The target is flavodoxin from Bacillaceae.

Target sequence: MKTIIVYSTMTGTTEFMAEQIAAALTEAGYAVDIAESTNTSPHELAGYDLILIGANTWDEGDLWDEMIDFYEELPEVDLTGKKGAVFGAGDSFYEHFATAVDTMEEALKKQGCELLLDGLKVDVVPDEEIETACKDFARKLDLRCRELGLVQQ

Starting minibinder sequence: SAGERAYNNMRRPIRKAIKKAAESGDPEDFEELLERLEHKLDFYQKRLEMLKKKLKEEGLSEKEKARLRKAINVVKGLIEAIEEGIKMIQ

Structure prediction before any mutation:
């Protein structure tokens, strides 16, 4: 499956997640492109089978500055028949935990993308826990793709 | 700057938590808050070191370097807000 991961990151945690997920999917045999949201247009998503969005949460539950243009352009594309999932970092110290993940999930679904998993949300936890959660998320994505007959063997 | 925004945004919930602990009348609430802030400080200090290491890697575009510098500035702002909160409790 041709896969793209588009991410924004404020403190580097969501970038770390993107890197861990990309590495795990590449090891499982996926062709994975990874790009920052500022370097990618939503119009490029149509060229992929699996679309992953990494969205860090800012302030009171907002999208990070660098995701805003991507998010606002997303309604211009039709993602019918595409599969996807969303992940991101938040901080439960704020009132609204990792709600940028929910925002991007809703945006993808609105354009016809089928979400394969519940979004992965990580709090302020050690990198080893983040790494484990990302590897598990990638494993579940692969399993779902195989169950749907999208990946051979 | 993005670091000043990060400082102010983290400072706000920290000050709210300090006020809540003060109003509770339970001294354990300050100890619990202090522990949470110390764990958060350790996390962001490690994040800062990781970002500095990434910035020194070869083959980075100017765009990638700019993003990493902004991230470092943001993390420094968060650390400053957390350290300020720890001092207010102690």
């Amino acid at each position: 499956m041709k896969t793209i991961i588009v991410y924004s990151t404020m403190t580097g945690t969501t970038e770390f997640m993107a890197e861990q997920i990309a590495a795990a999917l590449t090891e499982a045999g996926y062709a994975v492109d990874i790009a920052e949201s500022t370097n990618t247009s939503p119009h490029e998503l149509a060229g992929y089978d699996l679309i992953l969005i990494g969205a860090n949460t800012w302030d009171e539950g907002d999208l990070w500055d660098e995701m805003i243009d991507f998010y606002e352009e997303l309604p211009e594309v039709d993602l019918t028949g595409k599969k996807g999932a969303v992940f991101g970092a938040g901080d439960s110290f704020y009132e609204h935990f990792a709600t940028a993940v929910d925002t991007m999930e809703e945006a993808l679904k609105k354009q016809g993308c089928e979400l394969l998993l519940d979004g992965l949300k990580v709090d302020v936890v050690p990198d080893e826990e983040i790494e484990t959660a990302c590897k598990d998320f990638a494993r579940k994505l692969d399993l779902r793709c195989r169950e749907l007959g999208l990946v051979q063997q | 700057s993005a670091g000043e925004r990060a400082y102010n945004n983290m400072r706000r919930p920290i000050r709210k938590a300090i006020k809540k602990a003060a109003e509770s009348g339970d001294p354990e609430d300050f100890e619990e808050l202090l522990e949470r802030l110390e764990h958060k400080l350790d996390f962001y200090q490690k994040r800062l070191e990781m970002l500095k290491k990434k910035l020194k890697e070869e083959g980075l575009s100017e765009k990638e370097k700019a993003r990493l510098r902004k991230a470092i500035n943001v993390v420094k702002g968060l650390i400053e807000a957390i350290e300020e909160g720890i001092k207010m409790i102690q």

All structures and shifts in binding described here are computed predictions, and none has been checked by experiment.

## Mutant 1

Problem: In the binder, L33 rests on target F93 and V74 on target M10. Binder R47 lies against target G12 and T13, hydrogen-bonding to T13 and forming a salt bridge with D127. Is L33F+R47E+V74S likely to make the binder stickier?

Solution: No, it is predicted to be far less sticky than the starting design, which is kept. No reliable binding pose emerges. Glutamate may be repelled by target D127, though the three changes cannot be separated.

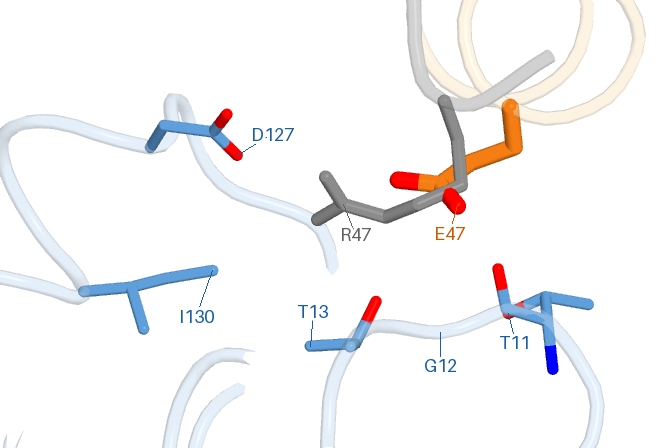
R47E near target T13 and D127, with the old side chain gray, the new one orange and target residues blue. These views use one predicted model apiece and draw its polar contacts as dashes; the text follows the consensus of the predictions, so the two can differ.

## Mutant 2

Problem: Binder M10 sits against target Y94, while binder A71 just grazes target M10. Can M10V+A71F be regarded as beneficial for engaging the target?

Solution: No, it is predicted to be detrimental, and the binder's placement becomes uncertain. Valine may fall short of target Y94, or phenylalanine may crowd the loop around target M10.

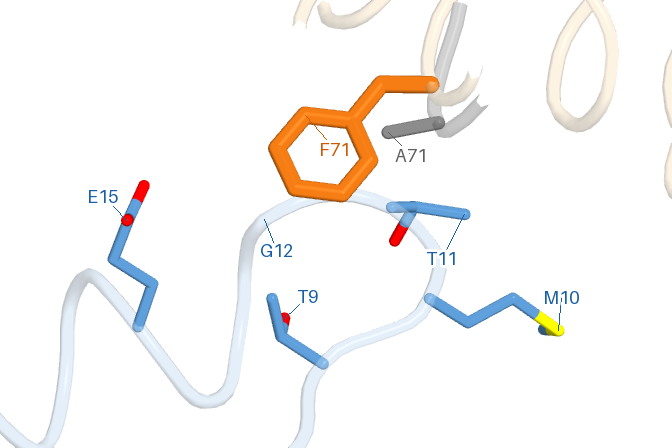
A71F beside target M10, T11 and G12.

## Mutant 3

Problem: Binder R47 engages target G12, T13 and D127, and binder K70 leans on target W64 while pairing with E66. In what direction, if any, would R47K+K70E move binding?

Solution: Sharply downward, in the prediction, with no dependable pose. Lysine keeps the charge at position 47 but lacks arginine's broad hydrogen-bonding tip, while glutamate at 70 could repel target E66. Either may be responsible.

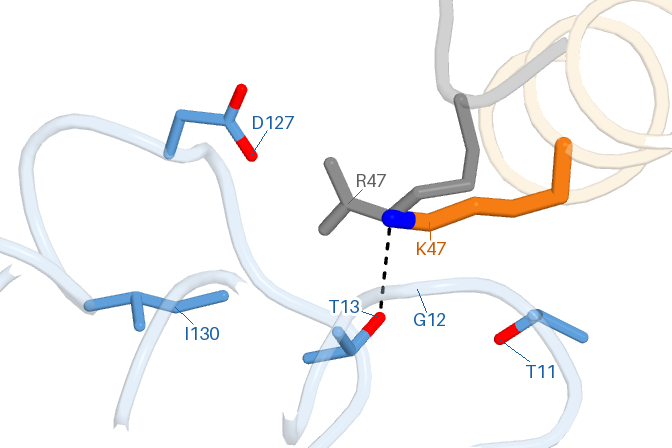
R47K near target G12, T13 and D127.

## Mutant 4

Problem: On the binder's first helix, R5 contacts target W58 and pairs with D65, while A6 only brushes W58. True or false: R5F+A6Y would cost the binder some binding.

Solution: True, a loss is predicted. Binder F5 still meets target W58, binder Y6 reaches target M10, W58 and W64, and binder N9 gains a hydrogen bond to target D59. The added contact may not repay the lost salt bridge on this acidic surface.

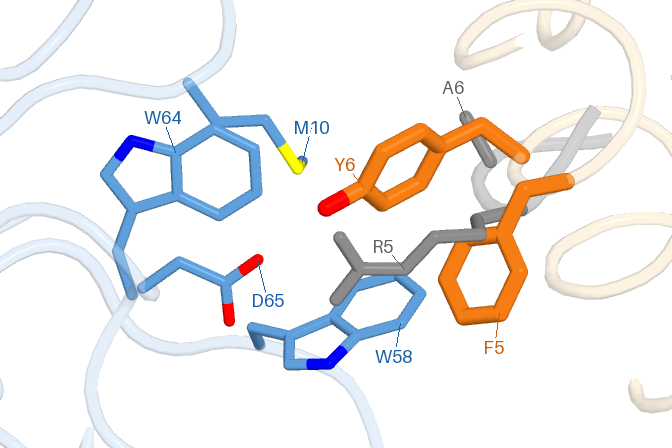
R5F+A6Y among target M10, W58, W64 and D65.

## Mutant 5

Problem: Binder I14 touches target F93, binder Y44 lies on target T11, and binder L78 skims target T11 and Y94. Up, down or flat: how does I14T+Y44R+L78V affect binding?

Solution: Predicted binding goes far down, and no convincing complex forms. Shrinking two hydrophobic side chains and replacing a ring with a charge could disturb either the interface or the binder's own helix packing.

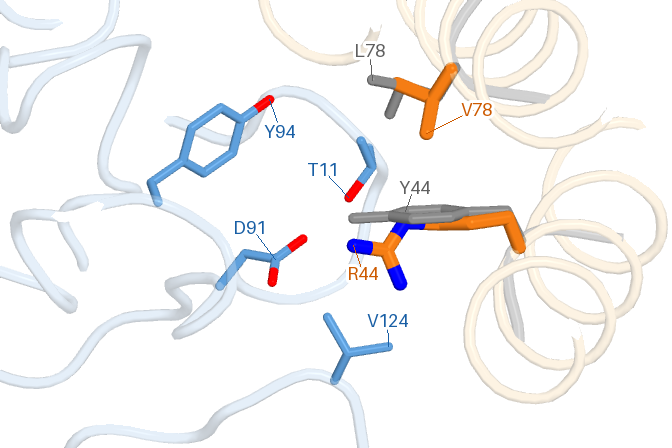
Y44R+L78V, laid onto the earlier design's pose, near target T11, D91 and Y94.

## Mutant 6

Problem: Binder R47 bonds with target T13 and D127, and binder R67 lies against target E36 in a salt bridge. Is R47L+R67K an upgrade over the best design so far?

Solution: No, it is a predicted downgrade. Binder K67 still pairs with target E36, but L47 merely rests on target T11. Binder Y44 trades target T11 for a hydrogen bond to D91, and binder K54 loses target E19. The missing polar bonds at position 47 are a plausible cause.

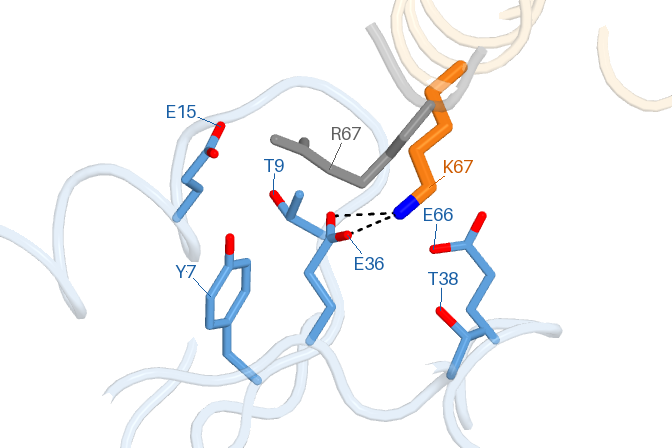
R67K near target E15, E36 and E66.

## Mutant 7

Problem: Along the binder's second helix, Y44 meets target T11, R47 holds target T13 and D127, and L51 lightly touches target T11 and G12. Is Y44N+R47E+L51Y likely to make the binder stickier?

Solution: No, it is expected to be much less sticky, and its pose is unresolved. Charge reversal beside target D127 is again a suspect, though the other changes may also spoil the fit around target T11.

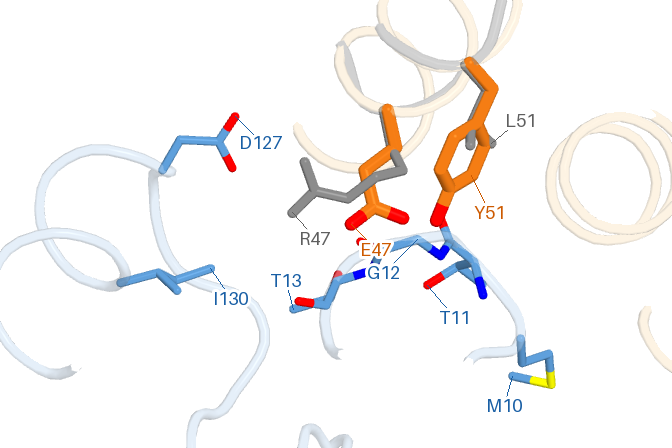
R47E+L51Y, laid onto the earlier design's pose, beside target T11, G12, T13 and D127.

## Mutant 8

Problem: Binder R47 spans target G12, T13 and D127. Can R47Y alone be regarded as beneficial for engaging the target?

Solution: No, it is predicted to be highly detrimental. This single change leaves no trustworthy pose, isolating the importance of position 47. A rigid, neutral ring presumably cannot replace a flexible side chain that offers both a hydrogen bond and a positive charge.

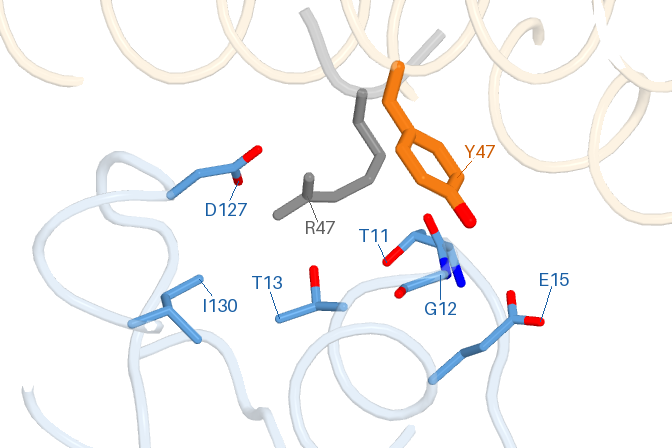
R47Y near target G12, T13 and D127.

## Mutant 9

Problem: Binder L37, on the second helix, sits against F93 in a target loop. In what direction, if any, would L37F move binding?

Solution: Upward, according to the prediction, and this mutant becomes the best design so far. Binder F37 has the same partner, target F93, so no new contact explains the gain. A larger, aromatic side chain may simply fit that ring more closely.

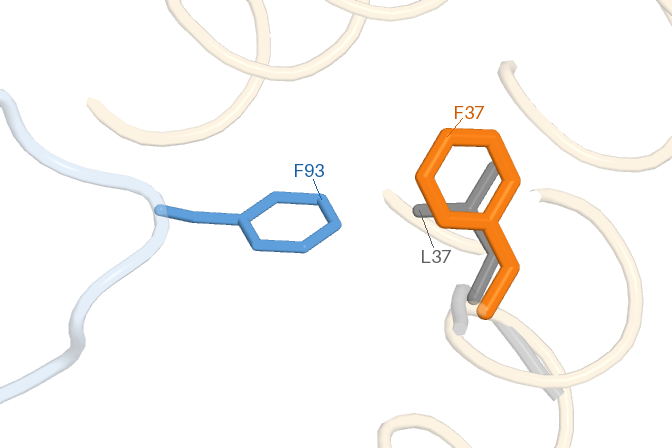
L37F beside target F93.

## Mutant 10

Problem: With L37F in place, binder R67 forms salt bridges with target E15 and E36. True or false: R67K would cost the binder some binding.

Solution: False; predicted binding is about the same, and the change is not adopted. Binder K67 keeps target E36 and exchanges E15 for E66. Elsewhere, binder R5 moves from target D65 to D59 and D62, while binder R12 loses target D59. With several acidic partners nearby, either positive side chain seems adequate at 67.

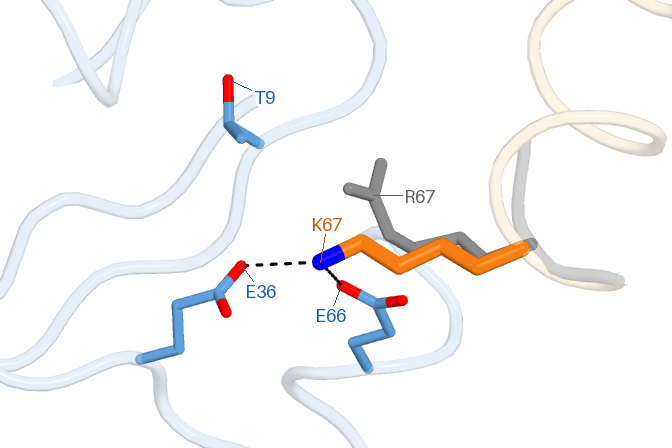
R67K near target E36 and E66, with the old binder laid onto the new pose.

## Mutant 11

Problem: Binder N9 touches target W58 and D59, binder F43 covers target V124 and V125, and binder K54 pairs with target E15. Up, down or flat: how does N9W+F43M+K54N affect binding?

Solution: Down, as modelled. Binder W9 spreads over target M10, W58, D59 and Y94 with new hydrogen bonds, and M43 adds target P126, but N54 has no lasting partner. Binder M10 also loses target Y94, and binder K70 loses target D65. The lost salt bridges and packing may outweigh the gains.

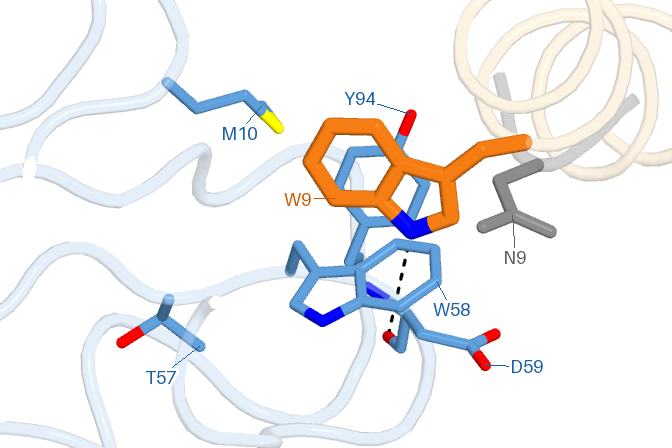
N9W among target M10, W58, D59 and Y94.

## Mutant 12

Problem: Binder N9 lies against the target loop bearing W58 and D59. Is N9D an upgrade over the best design so far?

Solution: No, it is a predicted sideways move and is left behind. Binder D9 touches the like-charged target D59 and E60. Binder R12 loses its bridge to target D59, while binder R5 shifts from target D65 to D59 and D62, perhaps offsetting the repulsion.

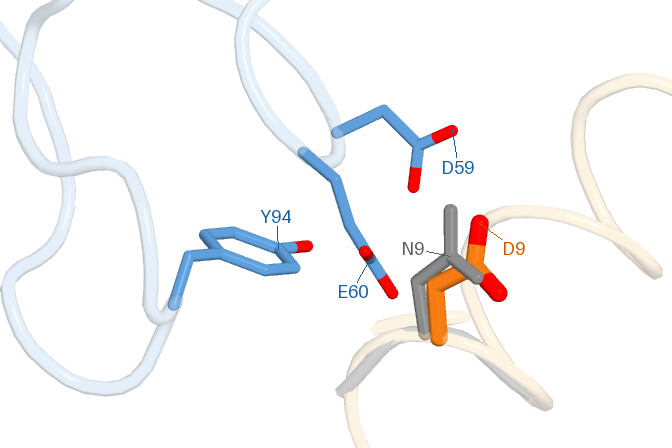
N9D near target D59 and E60, with the old binder laid onto the new pose.

## Mutant 13

Problem: Binder N9 contacts target W58 and D59, and binder R47 bonds with target T13 and D127. Is N9F+R47Q likely to make the binder stickier?

Solution: No, it is computed to be far less sticky. Binder F9 keeps the same neighbours, and Q47 hydrogen-bonds to target T11 and T13 but forms no salt bridge with D127. Hydrogen bonding alone may be insufficient here, although N9F could share the blame.

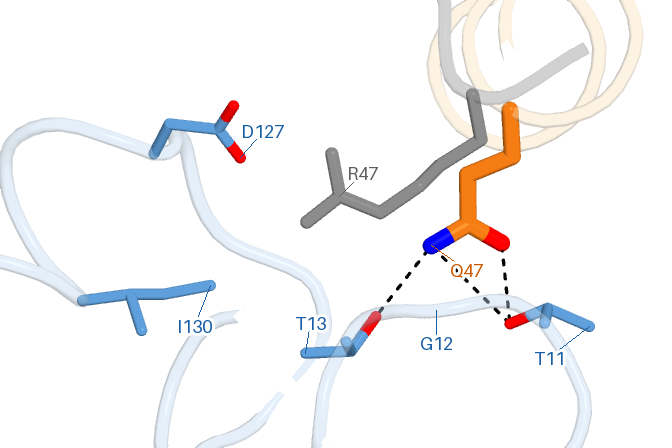
R47Q near target T11, T13 and D127.

## Mutant 14

Problem: Binder I14 and K40 both touch target F93, and K40 also pairs with target D91. Binder E64 has no stable contact. Can I14V+K40L+E64R be regarded as beneficial for engaging the target?

Solution: Yes, the predicted benefit is large, and all three changes are carried forward. Binder V14 stays on target F93, while L40 gives up the salt bridge and nestles against target F93 and V124. Binder R64 pairs with target E15 and E36, and binder K16 with target E95. Hydrophobic fit and better charge matching may both help, but no change is tested alone.

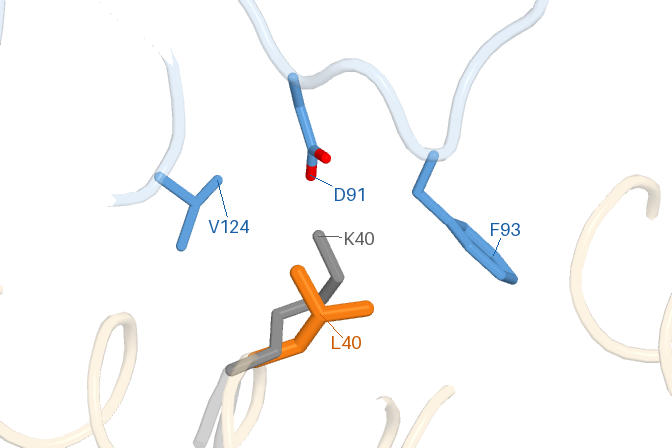
K40L among target D91, F93 and V124.

## Mutant 15

Problem: Binder P13 rests on target F93 and Y94, and binder A71 scarcely reaches target M10. In what direction, if any, would P13T+A71S move binding?

Solution: Predicted binding moves upward, making this the best design so far. Binder T13 keeps both aromatic partners, S71 hydrogen-bonds to the backbone of target M10, and binder K63 gains contact with target T38. The small hydroxyl may suit a tight space, and removing proline may steady the first helix.

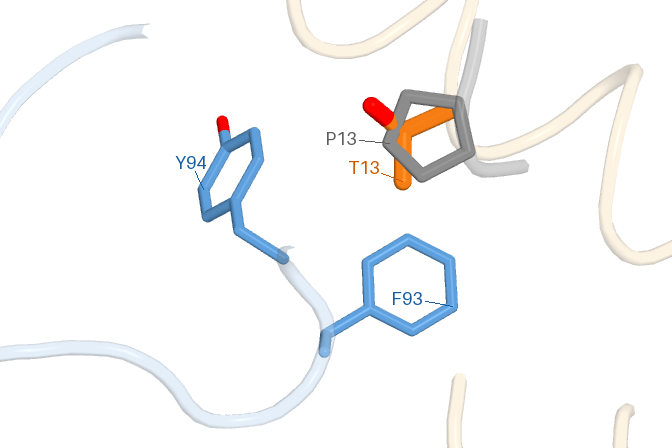
P13T beside target F93 and Y94.

## Mutant 16

Problem: Binder T13, F37 and L40 surround target F93, with T13 also touching target Y94 and L40 touching target V124. True or false: T13P+F37L+L40I would cost the binder some binding.

Solution: False; binding is predicted to hold about level, and the changes are not kept. All three positions retain their partners, while binder L33 gains contact with target F93 and binder A17 loses it. This patch seems to accept several packing arrangements, though opposing effects could be cancelling.

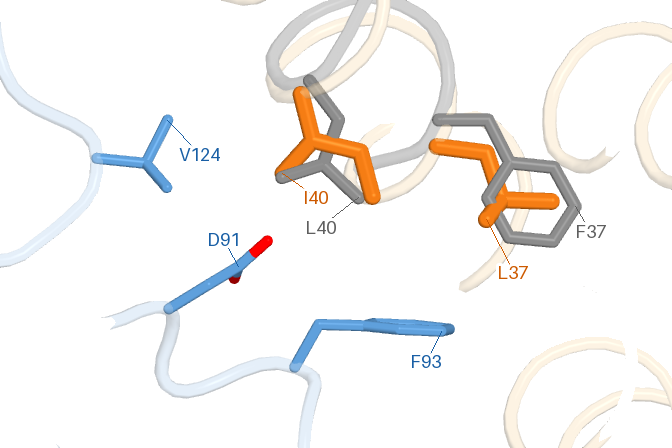
F37L+L40I near target D91, F93 and V124.

## Mutant 17

Problem: Binder R47 still lies against target T13, hydrogen-bonds to it and pairs with target D127. Up, down or flat: how does R47M affect binding?

Solution: Steeply down, in the prediction. Binder M47 lies along target T11, G12 and T13 but makes neither polar bond, and binder N9 loses its hydrogen bond to target D59. A long, flexible side chain is apparently not enough without arginine's charged tip.

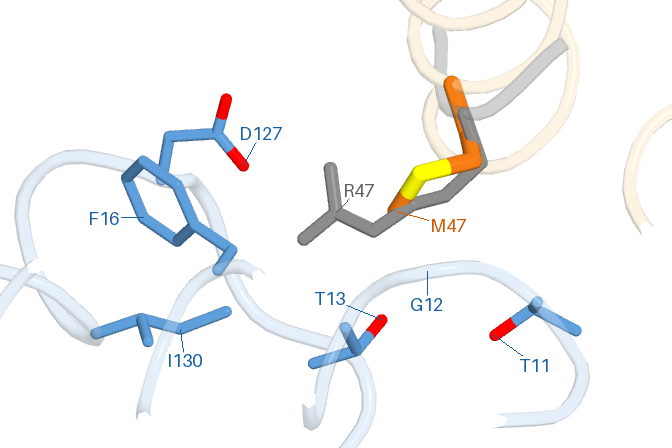
R47M beside target T11, G12, T13 and D127.

## Mutant 18

Problem: Binder A6 makes glancing contact with target W58, and binder R47 links target T13 and D127. Is A6L+R47T an upgrade over the best design so far?

Solution: No, it is predicted to be a major downgrade, with no credible pose. Threonine is probably too short, as well as uncharged, to engage target D127. The separate effect of A6L is unknown.

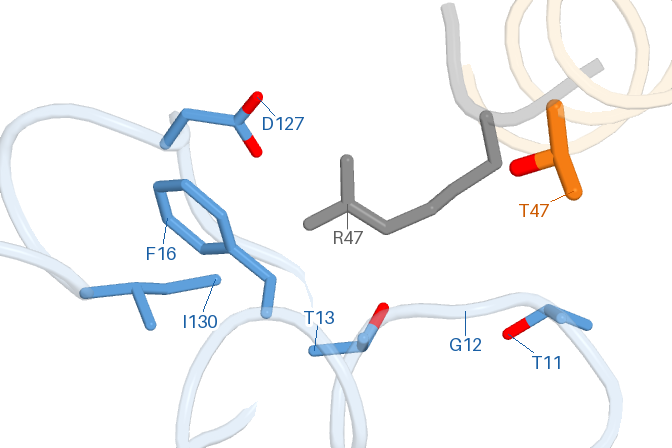
R47T near target T13 and D127.

## What the target wants

The best design overall is mutant 15, which carries P13T+I14V+L37F+K40L+E64R+A71S and is predicted to bind far better than the start.

Final sequence: SAGERAYNNMRRTVRKAIKKAAESGDPEDFEELLERFEHLLDFYQKRLEMLKKKLKEEGLSEKRKARLRKSINVVKGLIEAIEEGIKMIQ

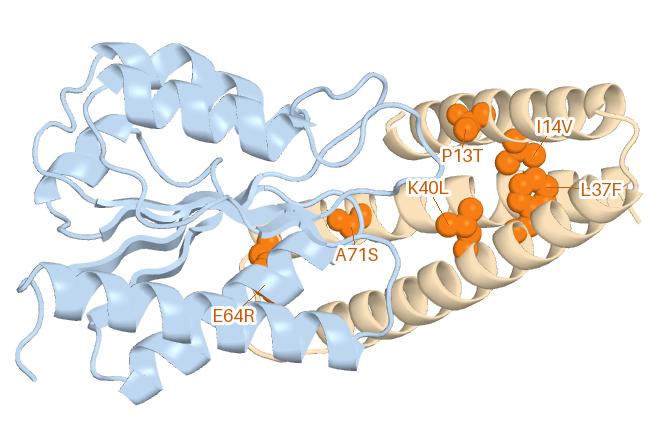
The whole final complex, with the target pale blue, the binder pale orange and side chains that differ from the start as orange spheres.

The predictions most clearly favor arginine at binder position 47, where it hydrogen-bonds to target T13 and pairs with D127. Every mutant replacing it fares worse, including the single changes to tyrosine and methionine.

They also favor a largely hydrophobic cradle for target F93, Y94, V124 and V125, built from binder positions 10, 13, 14, 17, 37, 40 and 43. Phenylalanine at 37 helps when introduced alone, although leucine serves in a later combination. Leucine at 40 and a small hydrogen-bonding serine at 71 each belong to a favored combination.

Around these contacts, the predictions favor positive side chains facing the target's acidic surface: binder 54, 64 and 67 toward target E15, E19 and E36, and binder 5, 12 and 70 toward target D59, D65 and E66. Position 67 accepts lysine or arginine, and position 9 tolerates aspartate.

On this computed evidence, avoid removing or reversing those positive charges. Be wary, too, of bulky residues at binder 6, 9 or 71, which appear only in combinations predicted to bind less well, even when they touch more of the target.